The binding site on this target, a ferric siderophore reductase C-terminal domain-containing protein from Nocardiaceae, poses a problem of mixed chemistry. Aromatic and aliphatic side chains lie among arginines, acids and small hydroxyl-bearing residues, so a binder has to cover greasy surface without stranding polar groups away from water.

Target sequence: MAAESALSHVSDVVSATGHALPWTVGLMTVDPPDARRLGDPDTVDAALARAARRWPDVSATTCATLWWYGSSSTLALVVASQLLVTGKCIDPGASVSTVSIGGTGTLEAVTSSSIVDAVDAPDALADVVDLVVRTLCARVPGLSAPSLWAVASDSVANRTLDAVSALGRIEDASPLIASLTSRPRAQRFPEPRLVDVTRDGSVTPADDGPPAAGTRRFLRRSSCCLVFEAGESMCTSCPRRTPADRAHRWSALVG

Starting design, a 93-residue minibinder: DEFDEFLRFLSRFFRELFDFLNMPFGDFDASFLEQLYELFDFIFRSNSIDNWEEELEELAKEFGLSPELREFLKSHFSSFVKDFREFRERRRR

Predicted complex (target, then binder):
């Protein structure tokens, strides 16, 4: 008899995912002294205070956006990798999940007492994203909820691309991204756009199959991470770049 | 057990690496992370770590890593190799 509890299923999902994608293991483990809840308003306040020390010379809206970009990447990678490997993921919902924030404020890890399957995962992810977006907007005047949803959408697409690439399953990216970002709620994820880029810089919309030999699939971002306001170089995919500049920089990564 | 200890090391290492890289990670190829893991896994599975610096340098060239990232990796690999050898020497027969 399989004694099946929520905790047993969580450890199975985390273990299987960690064996397939070992570099993700640390994102799925929360040490008890560091444990926090996203539903606790003190969690976001503490995280933003740490982020402000990391980026002391940027506006509060830029700092919160940088924080959310890193933190939504953690959420997205945990959900996408577990779905790809097991067909299930931990429930990221505020009432069942536990998180840790790092010394720089970024969501460092996510775990949960509960599991959702692939059919329920998009709703669960959208609900926690909505909670964080609403919390940030309440804390930081001037933030744009649509912009924060765009950040999360880019994180889902990029982290799914990372996971499928590592698993040798690039054809699974578009269906999973579409599944996770097709929410009927207001302030929905913007639809991610994937492109295929050749070494000589030719860019075409991605289709349903794997990229051709000598090409690589990238996300055409719908959000800017704002790292340049913190004194760092623009992201390769930054929408502020011209199309020609992006194509050039992408082509250098094709390999 | 020994594998669980290896996984705990990996989780600390990759969390530190992600922080060092100043997320978001959009500019890194997951194949680089997989190759880093393969090098750690090789060290874990073998008693000999004769070429780890050469292997790491080849990765750094292939992925065009900055001098700062190269030094971060070298330091952490060296520490891992030392700690893991000591862990194995103390394990029960």
């Amino acid at each position: 008899m399989a004694a099946e509890s929520a905790l047993s299923h969580v450890s199975d999902v985390v273990s299987a995912t960690g064996h397939a994608l070992p570099w993700t293991v640390g994102l799925m483990t929360v040490d008890p002294p560091d444990a926090r809840r996203l539903g606790d308003p003190d969690t976001v306040d503490a995280a933003l205070a740490r982020a402000a020390r990391r980026w002391p010379d940027v506006s509060a809206t830029t700092c919160a956006t940088l924080w959310w970009y890193g933190s939504s990447s953690t959420l997205a990678l945990v959900v996408a990798s577990q779905l790809l490997v097991t067909g299930k993921c931990i429930d990221p919902g505020a009432s069942v999940s536990t998180v840790s924030i790092g010394g720089t404020g970024t969501l460092e890890a996510v775990t949960s007492s509960s599991i959702v399957d692939a059919v329920d995962a998009p709703d669960a992810l959208a609900d926690v994203v909505d909670l964080v977006v609403r919390t940030l907007c309440a804390r930081v005047p001037g933030l744009s909820a649509p912009s924060l949803w765009a950040v999360a959408s880019d994180s889902v697409a990029n982290r799914t691309l990372d996971a499928v690439s590592a698993l040798g399953r690039i054809e699974d990216a578009s269906p999973l991204i579409a599944s996770l970002t097709s929410r009927p709620r207001a302030q929905r994820f913007p639809e991610p756009r994937l492109v295929d880029v050749t070494r000589d810089g030719s860019v075409t919309p991605a289709d349903d199959g794997p990229p051709a030999a000598g090409t690589r699939r990238f996300l055409r971002r719908s959000s800017c991470c704002l790292v340049f306001e913190a004194g760092e170089s623009m992201c390769t995919s930054c929408p502020r770049r011209t199309p020609a500049d992006r194509a050039h920089r992408w082509s250098a990564l094709v390999g | 057990d020994e594998f669980d200890e290896f996984l705990r090391f990996l989780s600390r290492f990759f969390r530190e690496l992600f922080d060092f890289l100043n997320m978001p990670f959009g500019d890194f190829d997951a194949s680089f992370l997989e190759q880093l893991y393969e090098l750690f896994d090789f060290i874990f599975r073998s008693n000999s770590i004769d070429n780890w610096e050469e292997e790491l340098e080849e990765l750094a060239k292939e992925f065009g890593l900055s001098p700062e990232l190269r030094e971060f990796l070298k330091s952490h690999f060296s520490s891992f190799v030392k700690d893991f050898r000591e862990f194995r020497e103390r394990r029960r027969r």

All structures and binding effects described here are computed, and none has been measured. Each mutant is made from, and compared with, the best design so far, called the parent sequence.

## Mutant 1

What does F14->Y do in the binder's first helix?

Result: Predicted binding is weaker. F14 rests against target W23, whereas the tyrosine mutant cannot be placed reliably on the target. The only addition is a hydroxyl, so extra polarity or length may suit this spot poorly.

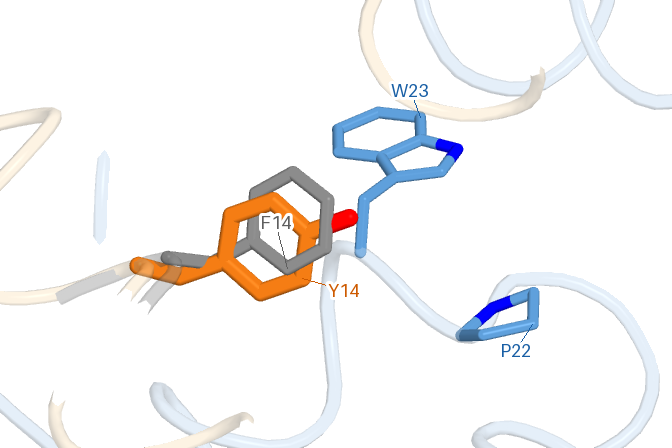
F14->Y beside target P22 and W23, with the old side chain in gray, the new one in orange and target residues in blue. In every panel, a dashed line is a polar contact in that particular model; only those that persist from model to model count as bonds in the text.

## Mutant 2

How does R15->F, which trades a charge for a ring in helix 1, affect binding?

Result: It is expected to hurt. R15 lies against target G26 and forms a salt bridge with target E108. Phenylalanine cannot pair with an acid, which may explain why no dependable binding mode emerges.

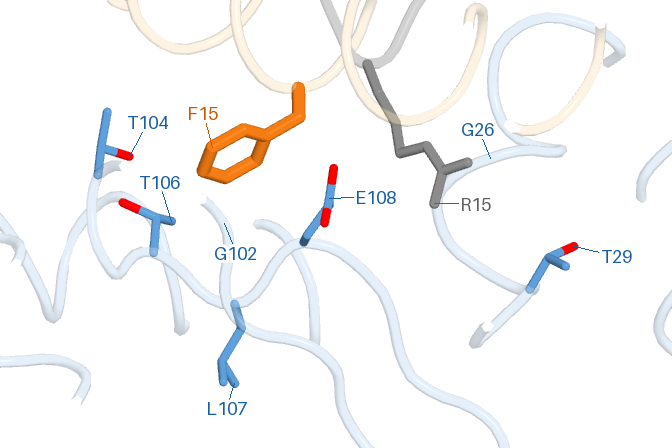
R15->F with target G26, T29, T104 and E108 among the residues nearby.

## Mutant 3

What follows from F3->I, near the start of helix 1?

Result: Predicted affinity increases, and I3 enters the parent sequence. F3 only grazes target H19, and isoleucine makes no lasting contact with the target, so the contacts do not explain the gain.

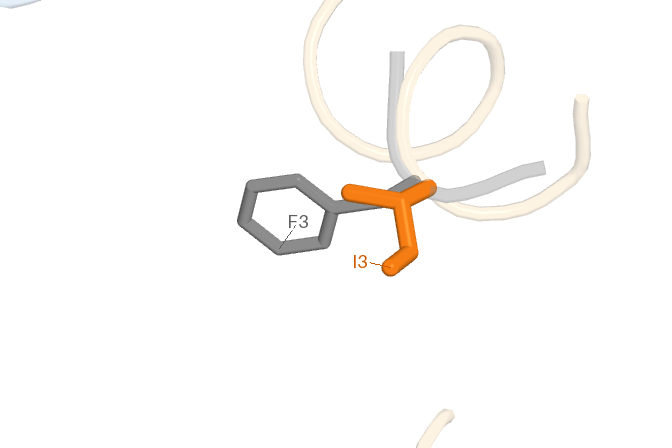
F3->I, with the old binder laid onto the new pose and no target residue close enough to draw.

## Mutant 4

What happens when F18->M puts a flexible side chain in helix 1?

Result: Predicted affinity decreases sharply. F18 presses against target W23 in the parent sequence, and with methionine the binder's placement becomes uncertain. Both residues are hydrophobic, which suggests that the ring's shape matters too.

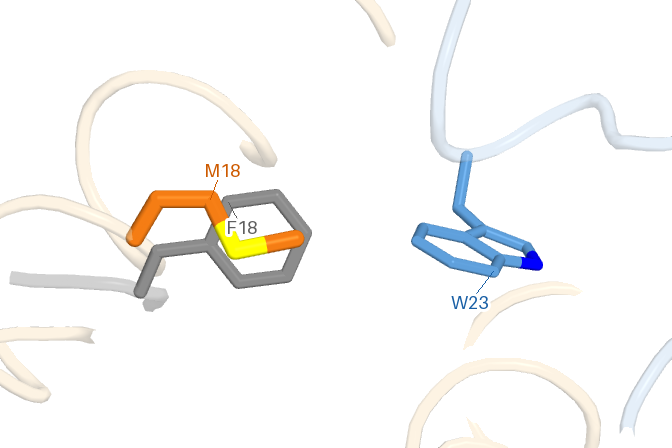
F18->M next to target W23.

## Mutant 5

How does the binder fare with F28->E/A30->H, in the connecting loop and helix 2?

Result: The pair is predicted to be very damaging. F28 contacts target W23 and D162, and A30 sits against target A166, but the mutant finds no convincing fit. Glutamate may be repelled by D162, or histidine may crowd A166; their effects cannot be separated here.

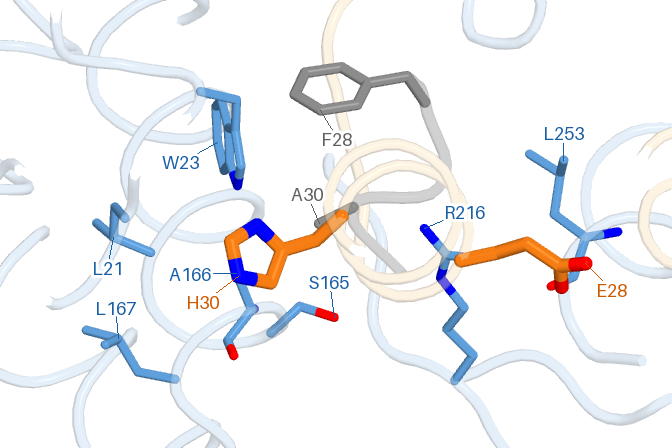
F28->E/A30->H laid onto the earlier design's pose, near target W23, S165, A166 and R216.

## Mutant 6

What is the effect of F14->L, an aliphatic replacement in helix 1?

Result: Predicted binding is much weaker. Without the F14 ring against target W23, the complex cannot be modelled with confidence. Since tyrosine also hurts, W23 seems to favor a neighbor that is both aromatic and wholly nonpolar.

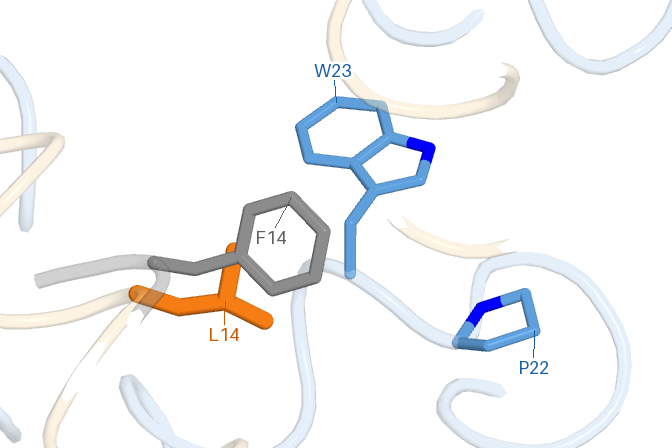
F14->L beside target P22 and W23.

## Mutant 7

What comes of F14->T/F28->E, in helix 1 and the loop?

Result: These substitutions are expected to hurt badly. They remove two rings that touch target W23, with F28 also meeting target D162, and no trustworthy arrangement remains. Lost hydrophobic cover is a plausible cause, though neither substitution is tested alone.

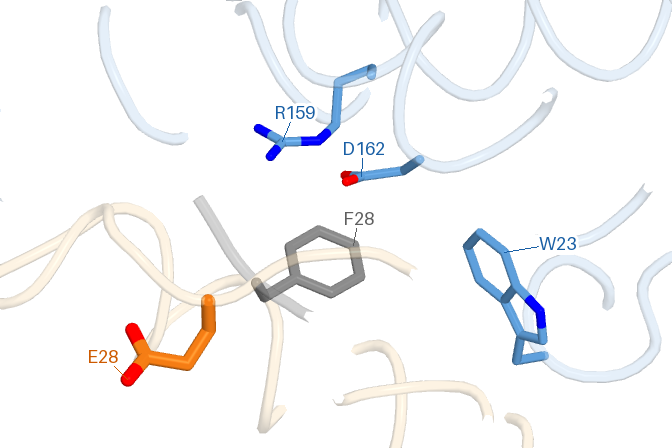
F28->E with target W23, R159 and D162.

## Mutant 8

How does F25->Y, at the end of helix 1, change the prediction?

Result: Predicted affinity decreases. F25 nestles among target W55, L66, Y69 and V227, while the mutant has no well-defined position on the target. This largely hydrophobic cluster probably accommodates a hydroxyl poorly.

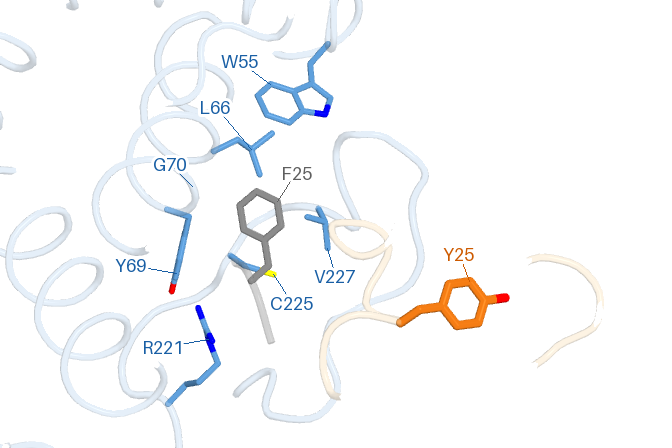
F25->Y laid onto the earlier design's pose, among target W55, L66, Y69 and V227.

## Mutant 9

What does E34->Q/N47->G do, in helix 2 and a later loop?

Result: It is predicted to be advantageous, and both substitutions are carried forward. In the parent sequence E34 leans on target A166, whereas Q34 hydrogen-bonds to target W23. Binder position 47 has no persistent target contact before or after. The neutral amide is a plausible source of the gain, but an effect of glycine on the loop cannot be excluded.

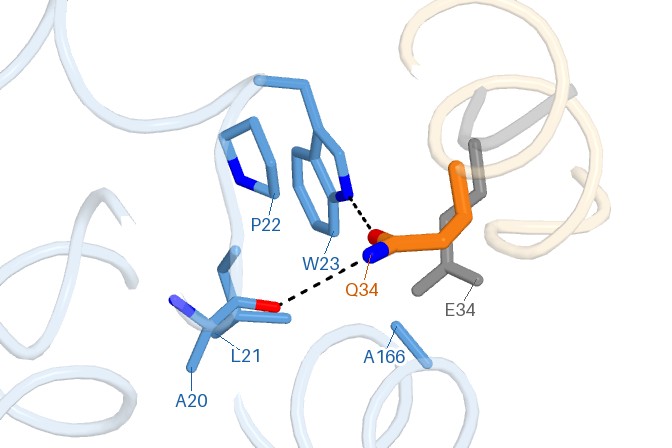
E34->Q with target A20, L21, P22, W23 and A166.

## Mutant 10

How does helix 1 respond to two polar substitutions, I3->T/F18->H?

Result: Predicted binding is far weaker. Binder position 3 stays out of steady contact. F18 touches target W23 and L27, but H18 keeps only L27, and the binder shifts. Binder N22 loses its hydrogen bond to target E232, and binder P24 leaves target G70 and S73.

A new hydrogen bond from binder D19 to target T104 and a salt bridge from binder D29 to target R216 do not compensate. Taken with the methionine result, this suggests that position 18 needs a nonpolar ring, although T3 may share the blame.

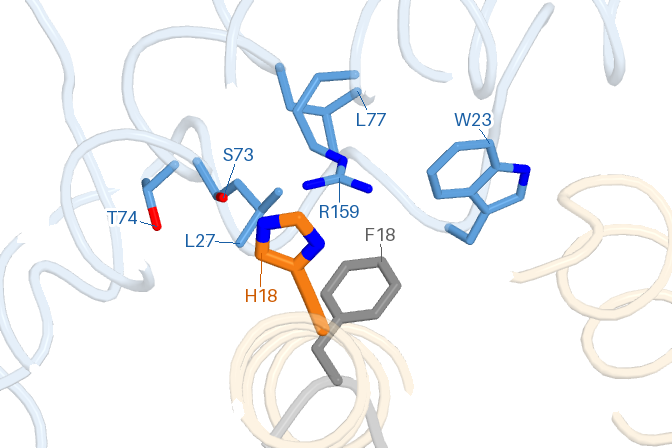
F18->H among target W23, L27, S73, T74, L77 and R159.

## Mutant 11

What follows from R15->K/L33->V, which shortens a side chain in each of the first two helices?

Result: Predicted affinity decreases steeply. R15 hydrogen-bonds to the backbone of target G26 and T29 while pairing with target E108, and L33 lies against target W23. The mutant has no reliable bound position. Lysine keeps the charge but lacks arginine's broad array of hydrogen-bond donors, and valine may fall short of W23; either could be responsible.

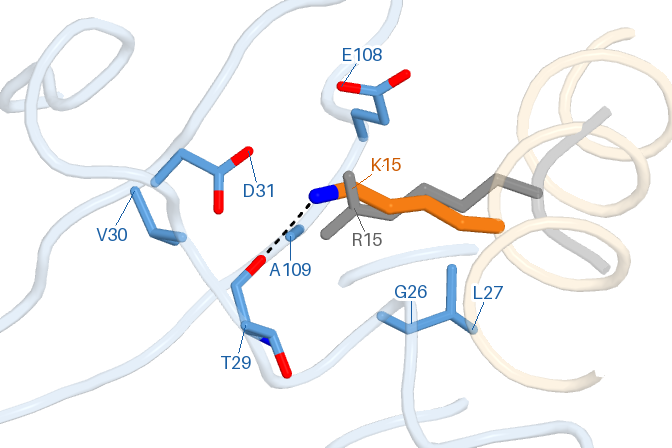
R15->K near target G26, L27, T29 and E108.

## Mutant 12

What happens with F28->H in the loop?

Result: It is predicted to be highly damaging. The F28 backbone hydrogen-bonds to target R216, whereas H28 merely brushes target D162 and R216. Binder R15 gains contact with target E108, and binder D27 with target T236 and S237, but these do not offset the change. A smaller, more polar ring may seat the loop less well.

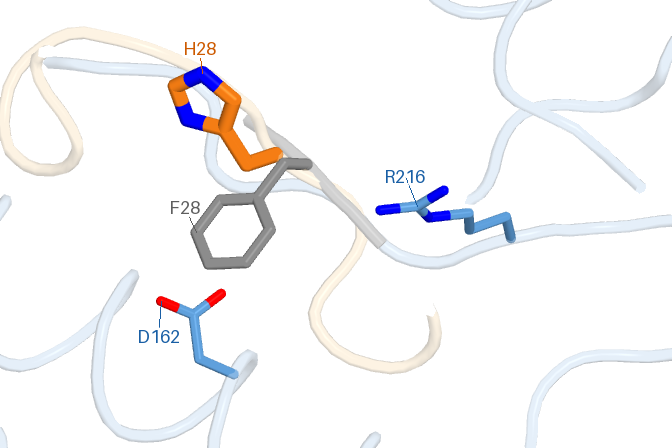
F28->H with target D162 and R216.

## Mutant 13

How does P24->K, late in helix 1, affect the complex?

Result: Predicted binding is stronger, and K24 joins the parent sequence. P24 sits against target Y69, G70 and S73, while lysine instead forms a salt bridge with target E232. The binder also moves: its F18 leaves target W23 for S73 and L77, and its R15 settles against target E108. Binder N22 loses its hydrogen bond to E232, and binder F25 parts from target L66. The gain may reflect the new charge pair, the repositioning or the removal of proline from a helix.

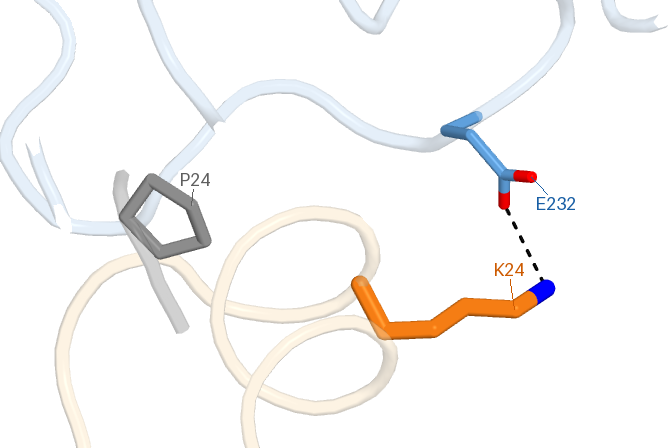
P24->K and target E232, with the old binder laid onto the new pose.

## Mutant 14

What is the effect of N22->V/F28->Y, in helix 1 and the loop?

Result: The pair is expected to help, and both substitutions are kept. V22 gives up asparagine's hydrogen bond to target R159, retains the contact and backbone hydrogen bond with target Y69, and adds contact with target S73. Y28 preserves the interactions of F28 with target D162 and R216 and adds a hydrogen bond to D162. Elsewhere, binder D27 loses touch with target T236, and binder Q34 with target L21. Valine's packing, tyrosine's hydroxyl or both could account for the improvement.

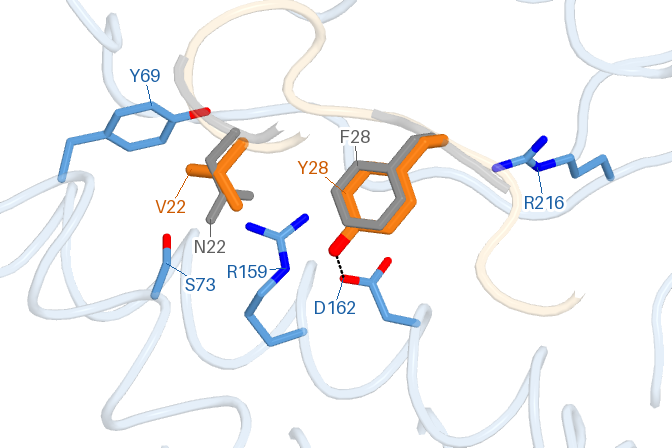
N22->V/F28->Y with target Y69, S73, R159, D162 and R216.

## Mutant 15

What does D27->E, which lengthens an acid in the loop, do?

Result: It is predicted to be tolerated, with essentially no change, so the parent sequence keeps D27. Both acids hydrogen-bond to target S237. Only aspartate also rests on target F218, a contact that appears to matter little.

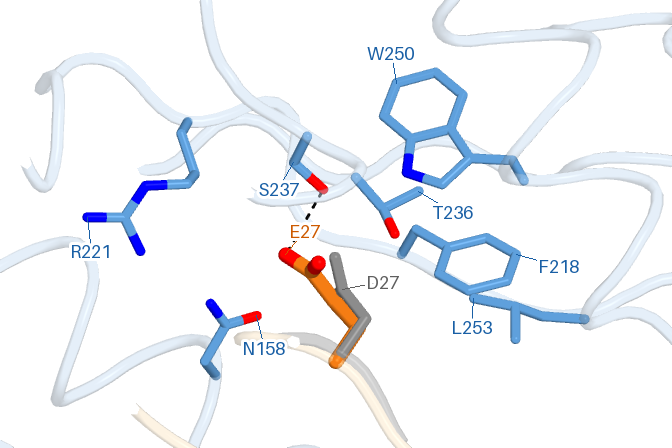
D27->E near target F218, R221, T236 and S237.

## The resulting design

The best design is mutant 14, which carries F3->I/N22->V/P24->K/F28->Y/E34->Q/N47->G. Its predicted binding is far stronger than that of the starting design, and its interface is modelled with confidence.

Final sequence: DEIDEFLRFLSRFFRELFDFLVMKFGDYDASFLQQLYELFDFIFRSGSIDNWEEELEELAKEFGLSPELREFLKSHFSSFVKDFREFRERRRR

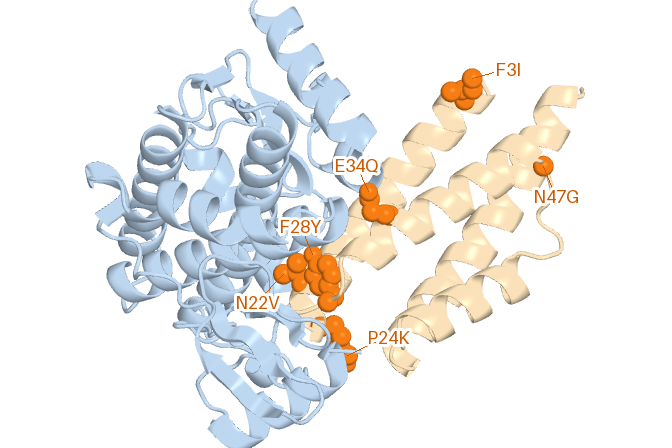
The whole final complex, with the target in pale blue, the binder in pale orange and side chains that differ from the start as orange spheres.

## What this target wants from a binder

The predictions favor a hydrophobic face built on phenylalanines. Binder F14 meets target W23, alongside binder L33, and binder F18 lies among target L27, S73, T74, L77 and R159. Phenylalanine is also preferred to tyrosine at binder position 25, although that comparison precedes the binder's shift. Binder V22 and M23 cover target Y69, and binder Y37 rests on target P22.

Around this face, the favored design matches polar groups to specific partners. Binder R15 engages target E108 and the nearby backbone, binder K24 pairs with target E232, and binder D19 with target R54. Binder Y28 hydrogen-bonds to target D162, and binder Q34 to target W23 and the backbone of target A20, though each of these two is tested only alongside another substitution. Either acid serves at binder position 27.

The predictions argue against replacing the rings at binder positions 14 and 18, even with other hydrophobic residues, against adding a hydroxyl at 14 or 25, and against phenylalanine at 15 or histidine at 28. On the less direct evidence of paired substitutions, they also disfavor glutamate at 28 and shortening R15 and L33 together.